# A nanobody against a BFD-like [2Fe-2S]-binding protein

The starting design is a 126-residue nanobody that sits on a mostly helical face of its target, a BFD-like [2Fe-2S]-binding domain-containing protein from Erysipelotrichales. Every structure and outcome here comes from computational prediction, and none from a binding experiment.

Target sequence: MKLEKIQKPDYLKVRHAMIAGARTIEDVKVMTDLDTVEYENDIKAILASICGCKGTSLQQVVTLANEGKTVEEIKEITGTATACGRCIHLLEAVVAAKK

Starting nanobody: EVQLQASGGGLVQAGGSLRLSCAASGRTSRIIAVAWFRQAPGKEREFVTAIMLKTGYTSYTDSVKGRFTISRDNAKNTVYLEMNSLKPEDTAVYYCATKPRIGADGYSVPEDYQYWGQGTQVTVSS

The two are predicted to dock like this:
């Protein structure tokens, strides 16, 4: 995943918002103080992924969660949360919500 | 504006259980997360647990993992904290709190929370 403008504090806002359920740019607009016009492309790229380290797509994880896979199974299948620990929290949130 | 009402505290022997409730009223549609904090005499307020109301994601401080369970009833705008295997060191005033927006610092920083309930006393005797 390549990001152009966004800095780490604002990146973390998007990730924490995703843990809380944000999935669209409109969700990010409502749930954070980010300028979603200024950072639109970066926010879309973050929302499409579960992890910057492995590049695992959010949709891939959602699909596996809806097939009934556990967090542990998804980690094994995708390698998500094996390189950096930050991704585990979003993975857990997606599995809990199945979306 | 949001109002929070924490309840369910009491006196219990070590090893016992209590269930706390945090009922929300007012503009509850904007509540994203509910957290429990606690403050023991002479200590600073510390994070215990939080739940994300939309996803059900939960986070716990290490000292309560496996003993405490946070849960939600979105229909009743209420969050519960089930406390099991209580220890004397769990003695504190417990507060529930919520925040309207997600910041960079995550969910464990009390200064980020805007709305606070009154505390409920939990006392665990040895």
């Amino acid at each position: 995943m390549k990001l152009e403008k966004i800095q780490k504090p604002d990146y973390l806002k998007v990730r924490h918002a995703m843990i809380a359920g944000a999935r669209t740019i409109e969700d990010v607009k409502v749930m954070t103080d980010l300028d979603t016009v200024e950072y639109e492309n970066d926010i879309k790229a973050i929302l499409a992924s579960i992890c910057g380290c492995k590049g695992t797509s959010l949709q891939q994880v959602v699909t596996l969660a809806n097939e009934g896979k556990t967090v542990e199974e998804i980690k094994e299948i995708t390698g998500t949360a094996t390189a950096c620990g930050r991704c585990i929290h979003l993975l857990e949130a997606v599995v809990a919500a199945k979306k | 504006e949001v109002q929070l009402q924490a309840s369910g505290g009491g006196l219990v022997q070590a090893g016992g259980s209590l269930r706390l409730s945090c009922a929300a009223s007012g503009r509850t549609s904007r509540i994203i997360a509910v957290a429990w904090f606690r403050q023991a005499p002479g200590k600073e307020r510390e994070f215990v647990t939080a739940i994300m109301l939309k996803t059900g994601y939960t986070s716990y401080t290490d000292s309560v993992k496996g003993r405490f369970t946070i849960s939600r009833d979105n229909a009743k705008n209420t969050v519960y904290l089930e406390m099991n295997s209580l220890k004397p060191e769990d003695t504190a005033v417990y507060y529930c709190a919520t925040k309207p927006r997600i910041g960079a610092d995550g969910y464990s920083v009390p200064e980020d929370y805007q709305y606070w309930g009154q505390g409920t006393q939990v006392t665990v005797s040895s």

Residues are numbered sequentially along each chain, without an antibody numbering scheme. In CDR2 of the nanobody, Met52, Thr55 and Tyr57 gather around the target's Ile19, with Tyr57 also reaching His89, Glu92 and Ala93. In CDR3, Ile102, Gly103 and Tyr107 meet the target's His16. Ile32 of CDR1 joins Arg101 and Ile102 at the target's Met31.

Each mutant carries one substitution and is compared with the template, meaning the best design up to that point.

## The CDR3 loop

Changing tyrosine 107 to phenylalanine gives a mutant that ranks lower. The tyrosine packs against the target's His16 and hydrogen-bonds to its backbone, whereas the phenylalanine lacks the hydroxyl and lies against Ala20. CDR2 shifts too: Met52 leaves the target's Ile19, and Thr55 moves its hydrogen bond from the backbone of Ile19 to that of Ala20. In this template, the hydroxyl may help hold the nanobody in register.

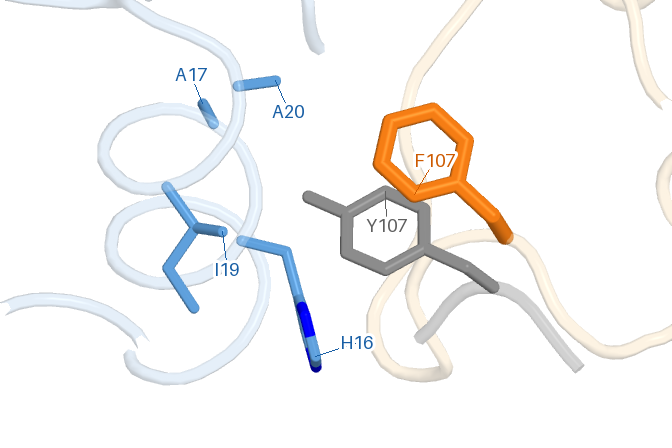
Tyrosine 107 (gray) to phenylalanine (orange), with the target's His16, Ala17, Ile19 and Ala20 in blue. Only one of the repeated predictions is pictured each time, with dashes for its possible hydrogen bonds; only those that persist from model to model count as bonds in the text.

With arginine 101 to lysine, the ranking is about the same. Arginine rests on the target's Met31, while lysine packs on Thr32 and hydrogen-bonds to the backbone of Val30 and Thr32. Both side chains are long and positively charged, and the new contacts seem only to compensate for the old.

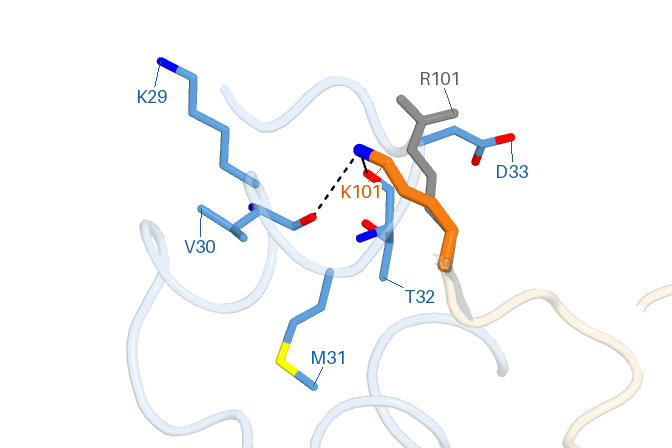
Arginine 101 to lysine, beside target residues Lys29 to Asp33.

Lysine 99 to alanine also ranks level with the template. Neither residue makes a lasting contact with the target, which probably explains why the charge can be removed.

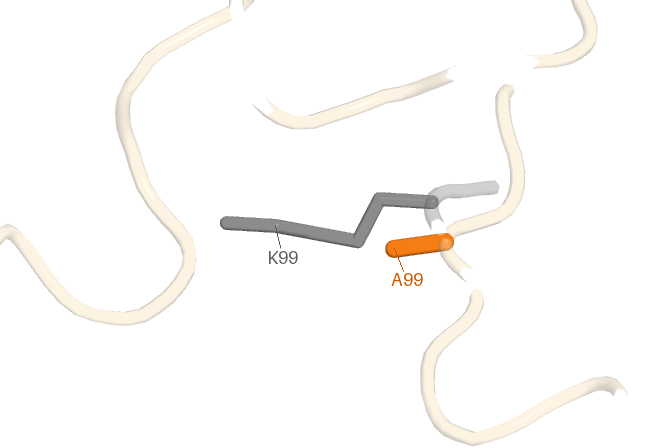
Lysine 99 to alanine, with no target residue near enough to show.

## The loop tips

The substitution of threonine 55 to valine ranks lower. Threonine hydrogen-bonds to the backbone of the target's Ile19 and packs on Ala20 and Ala97, but valine keeps only the Ala97 contact. The two are nearly the same shape, with a methyl replacing a hydroxyl, so the lost hydrogen bond is the likely cost.

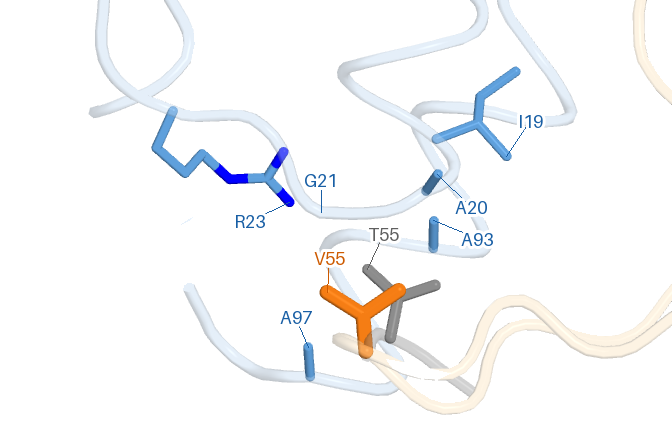
Threonine 55 to valine, near the target's Ile19, Ala20, Ala93 and Ala97.

Glycine 103 to serine leaves the ranking essentially unchanged. Both residues hydrogen-bond to the target's His16 through their own backbone, an interaction that needs no particular side chain.

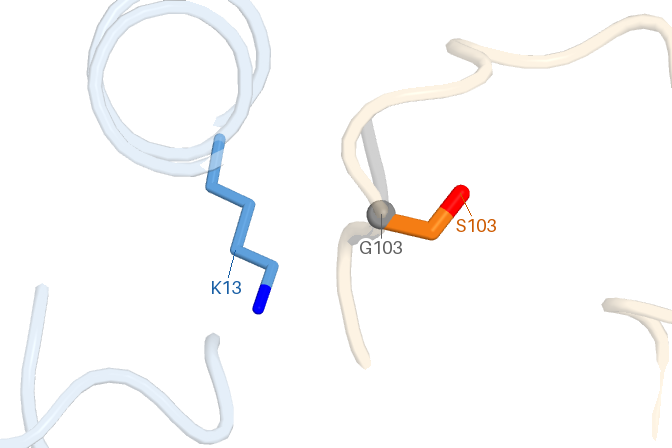
Glycine 103 to serine, with the target's Lys13.

The alanine 104 to valine mutant likewise holds about the same rank. Valine keeps alanine's packing on the target's Pro9 and Lys13 and adds a hydrogen bond from its backbone to His16. The site appears to have room for a branched side chain without rewarding it.

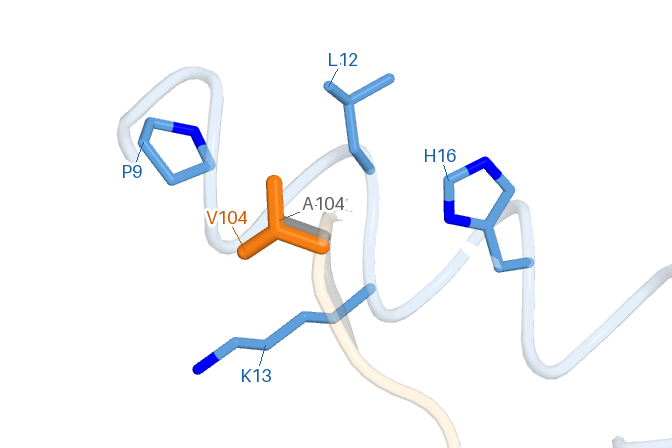
Alanine 104 to valine, facing the target's Pro9, Leu12, Lys13 and His16.

Lysine 54 to arginine makes no appreciable difference. Lysine grazes the target's Ala20 and Gly21, and arginine extends that light touch to Asp27 and Met31. Approaching an acidic residue so loosely seems to offer little.

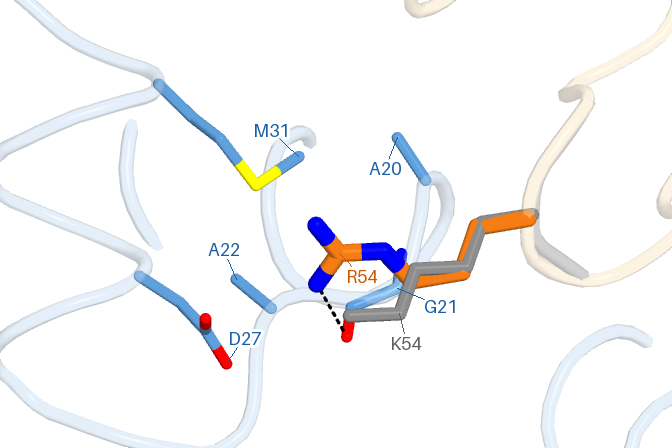
Lysine 54 to arginine, near the target's Ala20, Gly21, Asp27 and Met31.

## CDR2 around the target's Ile19

Methionine 52 to arginine ranks far lower. Methionine lies on the target's Ile19 and Ala20, while the mutant cannot be placed on the target with confidence, so its contacts are unknown. A plausible reason is that a charged group must shed water to enter this nonpolar patch and finds no partner there.

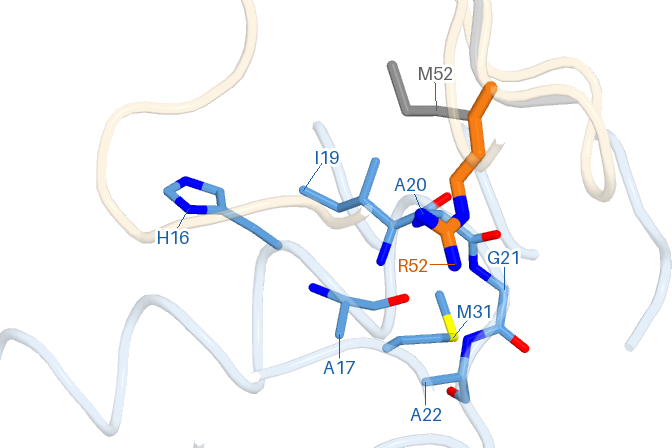
Methionine 52 to arginine, with the mutant superimposed on the template's pose near the target's Ile19 and Ala20.

Tyrosine 57 to tryptophan ranks higher, and this mutant becomes the template. Both rings pack on the target's Ile19, His89, Glu92 and Ala93. Tyrosine hydrogen-bonds to His89, whereas tryptophan bonds to the backbone of His89 and also to Glu92. The indole offers a broader face and an NH donor, which probably suit a site that mixes nonpolar surface with hydrogen-bond acceptors.

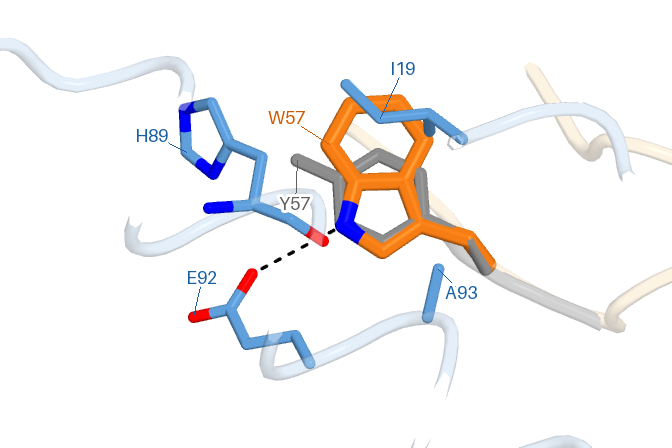
Tyrosine 57 to tryptophan, among the target's Ile19, His89, Glu92 and Ala93.

## The flanks of CDR3

On the Trp57 template, tyrosine 107 to phenylalanine ranks far lower. The tyrosine here packs on the target's His16 and Ile19 and bonds to the His16 backbone, and phenylalanine exchanges all of this for contact with Ala20. CDR2 slips much as before: Met52 loses Ile19, Lys54 loses Gly21, and the Thr55 hydrogen bond moves to Ala20. Trp57 gains contacts with Ile19 and Ala20, but these apparently do not make up the loss.

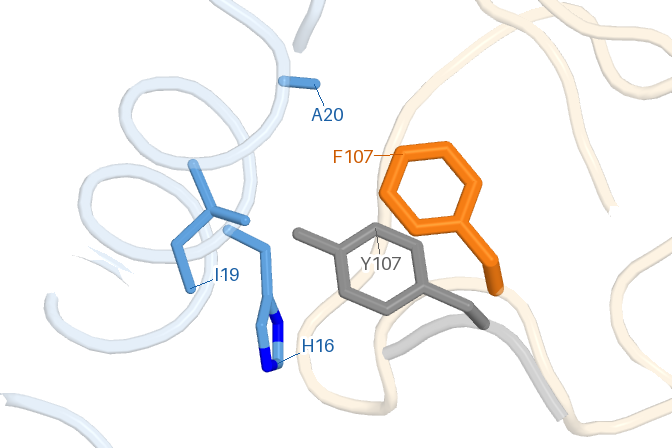
Tyrosine 107 to phenylalanine in the Trp57 template, with the target's His16, Ile19 and Ala20.

Tyrosine 107 to leucine also falls far below the template. Leucine gives up the contacts with the target's His16 and Ile19 and finds no stable replacement, while CDR2 undergoes the same slip. A shorter, nonaromatic side chain may be unable to span the gap to the target helix.

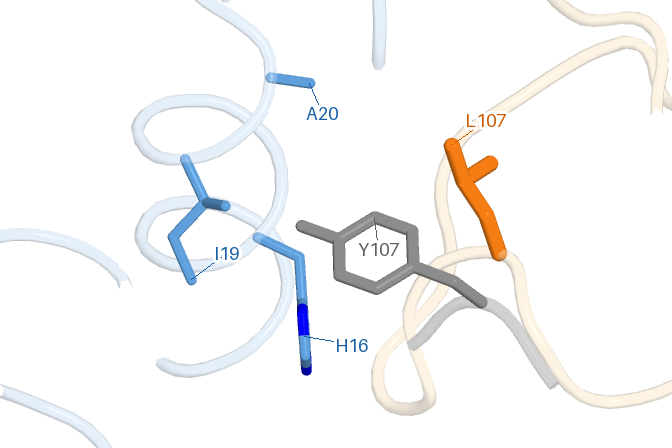
Tyrosine 107 to leucine, with the target's His16, Ile19 and Ala20.

The mutant with proline 100 to asparagine ranks higher and is carried forward as the template, with Trp57 retained. Either residue only brushes the target's Met31, so direct contacts do not explain the gain. Proline restricts backbone angles and lacks an amide hydrogen, and replacing it may let CDR3 settle more favorably.

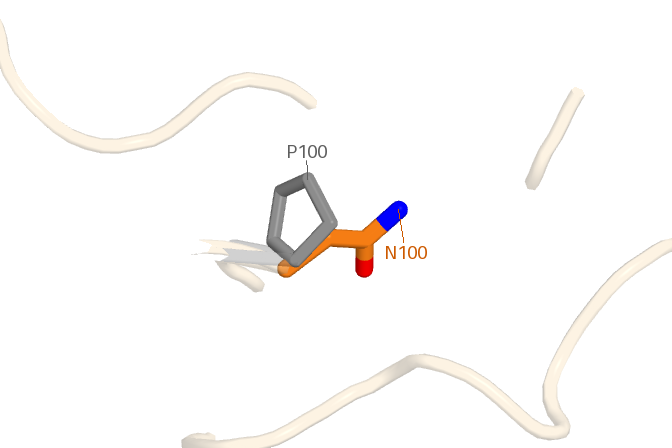
Proline 100 to asparagine, with no target residue in drawing range.

## Side chains facing the target's backbone

In the template with Trp57 and Asn100, threonine 55 to valine again ranks lower. Valine keeps threonine's contact with the target's Ala97 and adds Ala20, but it cannot hydrogen-bond to the Ile19 backbone. Losing rank despite the added packing strengthens the inference that the hydroxyl matters here.

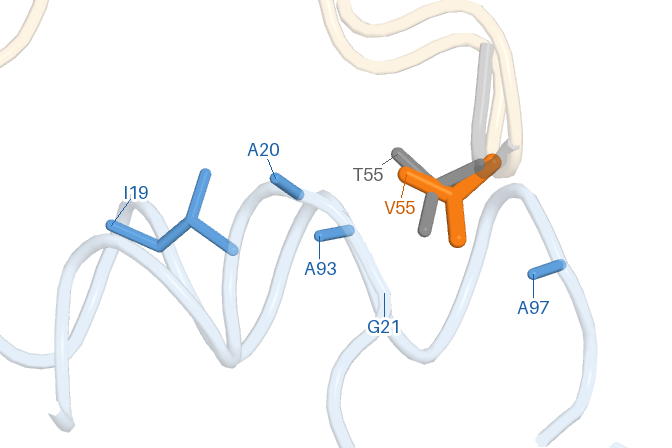
Threonine 55 to valine in the Trp57 and Asn100 template, near the target's Ile19, Ala20 and Ala97.

Arginine 101 to lysine once more ranks on a par with the template. Arginine now packs on the target's Thr32 and hydrogen-bonds to its backbone. Lysine keeps the packing and bonds to the Val30 backbone instead, suggesting that either carbonyl at this helix end will serve.

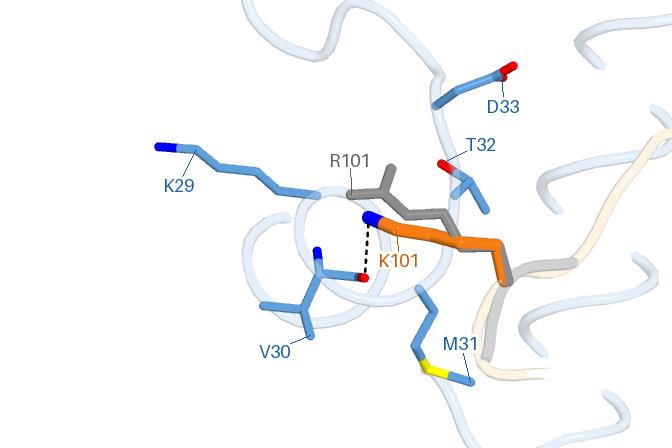
Arginine 101 to lysine in the Trp57 and Asn100 template, with the target's Val30, Met31 and Thr32.

With arginine 101 to serine, the design ranks lower. Serine still touches the target's Thr32 but makes no hydrogen bond to the backbone, and CDR2 slips toward Ala20, with Met52 leaving Ile19. The reach or charge that arginine and lysine share probably helps secure this edge of the interface.

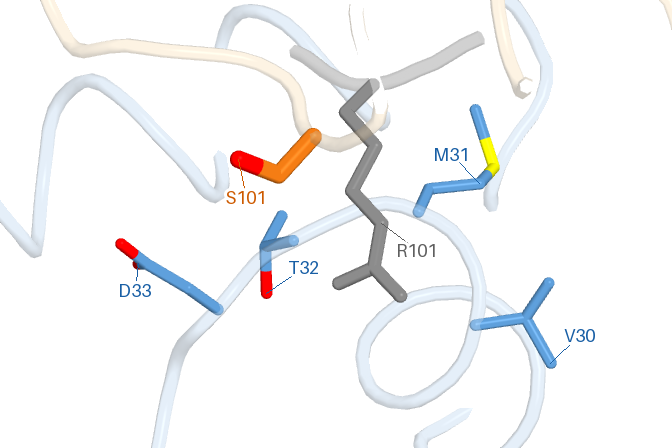
Arginine 101 to serine, beside target residues Val30 to Asp33.

## The aromatic positions

Tyrosine 107 to phenylalanine, made in the template with Trp57 and Asn100, ranks higher and becomes the new template. The hydrogen bond to the target's His16 backbone is lost, but this time the ring stays on His16 and Ile19, and CDR2 does not slip. Nearby, the nanobody's Ile102 trades packing on Ala20 for packing on Met31.

Only Asn100 distinguishes this mutant from the Phe107 mutant that ranked far lower, so the effect at position 107 depends on position 100. Perhaps the altered loop holds the ring in place unaided, and the hydroxyl no longer repays the cost of removing it from water.

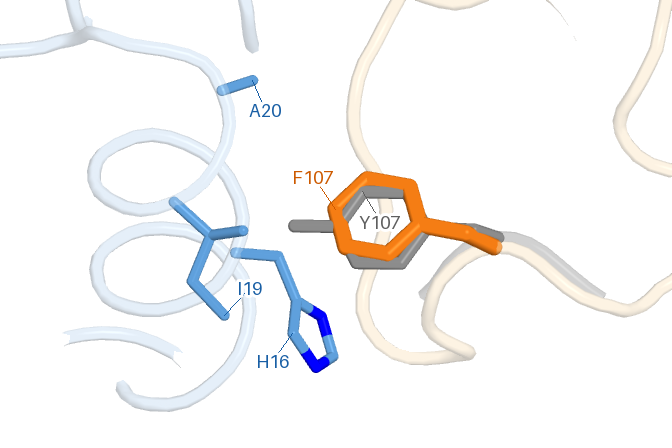
Tyrosine 107 to phenylalanine in the Trp57 and Asn100 template, with the target's His16, Ile19 and Ala20.

Tryptophan 57 to isoleucine ranks far lower. Isoleucine touches only the target's Ala93, giving up the packing on Ile19, His89 and Glu92 along with the hydrogen bonds. Elsewhere, Lys54 loses the target's Gly21, Thr55 loses Ala97 and Phe107 loses Ile19. Nonpolar character alone seems insufficient at a position where a broad ring bridges separate helices.

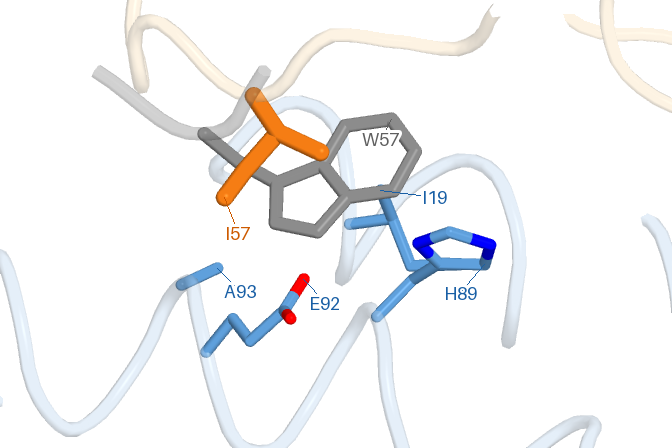
Tryptophan 57 to isoleucine, with the target's Ile19, His89, Glu92 and Ala93.

## What the target wants from a binder

The best design combines tyrosine 57 to tryptophan, proline 100 to asparagine and tyrosine 107 to phenylalanine. It ranks far higher than the starting nanobody, and its interface is predicted with confidence.

Final nanobody: EVQLQASGGGLVQAGGSLRLSCAASGRTSRIIAVAWFRQAPGKEREFVTAIMLKTGWTSYTDSVKGRFTISRDNAKNTVYLEMNSLKPEDTAVYYCATKNRIGADGFSVPEDYQYWGQGTQVTVSS

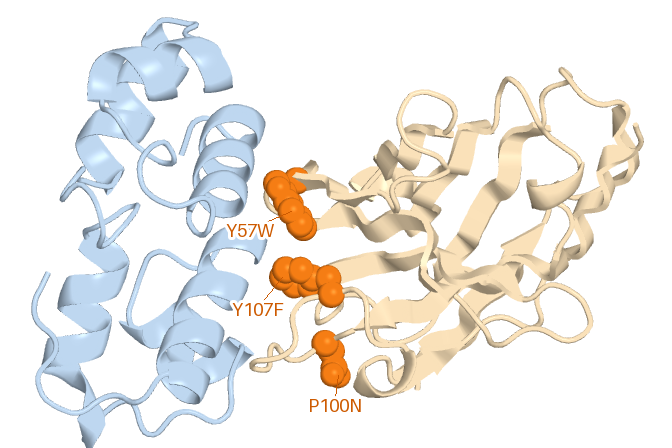
The final complex, with the target in pale blue, the nanobody in pale orange and the substituted side chains as orange spheres.

The predictions favor a binder that encloses the target's Ile19 with nanobody positions 52, 55, 57 and 107. They favor nonpolar methionine at 52, a hydroxyl at 55 to meet the Ile19 backbone, and a large aromatic donor at 57, where tryptophan leads. Position 107 is best served by a ring lying on the target's His16 and Ile19: tyrosine when the nanobody has Pro100, and phenylalanine in the preferred Asn100 background.

At the edge, a long basic side chain at 101 is favored for reaching the backbone of the target's Val30 or Thr32. Ile32 and Ile102 of the nanobody pack on the target's Met31 in the final model, though neither is varied. Positions 54, 99, 103 and 104 tolerate the substitutions tried, without gain.

The predictions argue against arginine at 52, valine at 55, serine at 101 and aliphatic replacements for the rings at 57 and 107. They also caution against judging a substitution apart from its loop, since the same change can rank lower in one template and higher in another.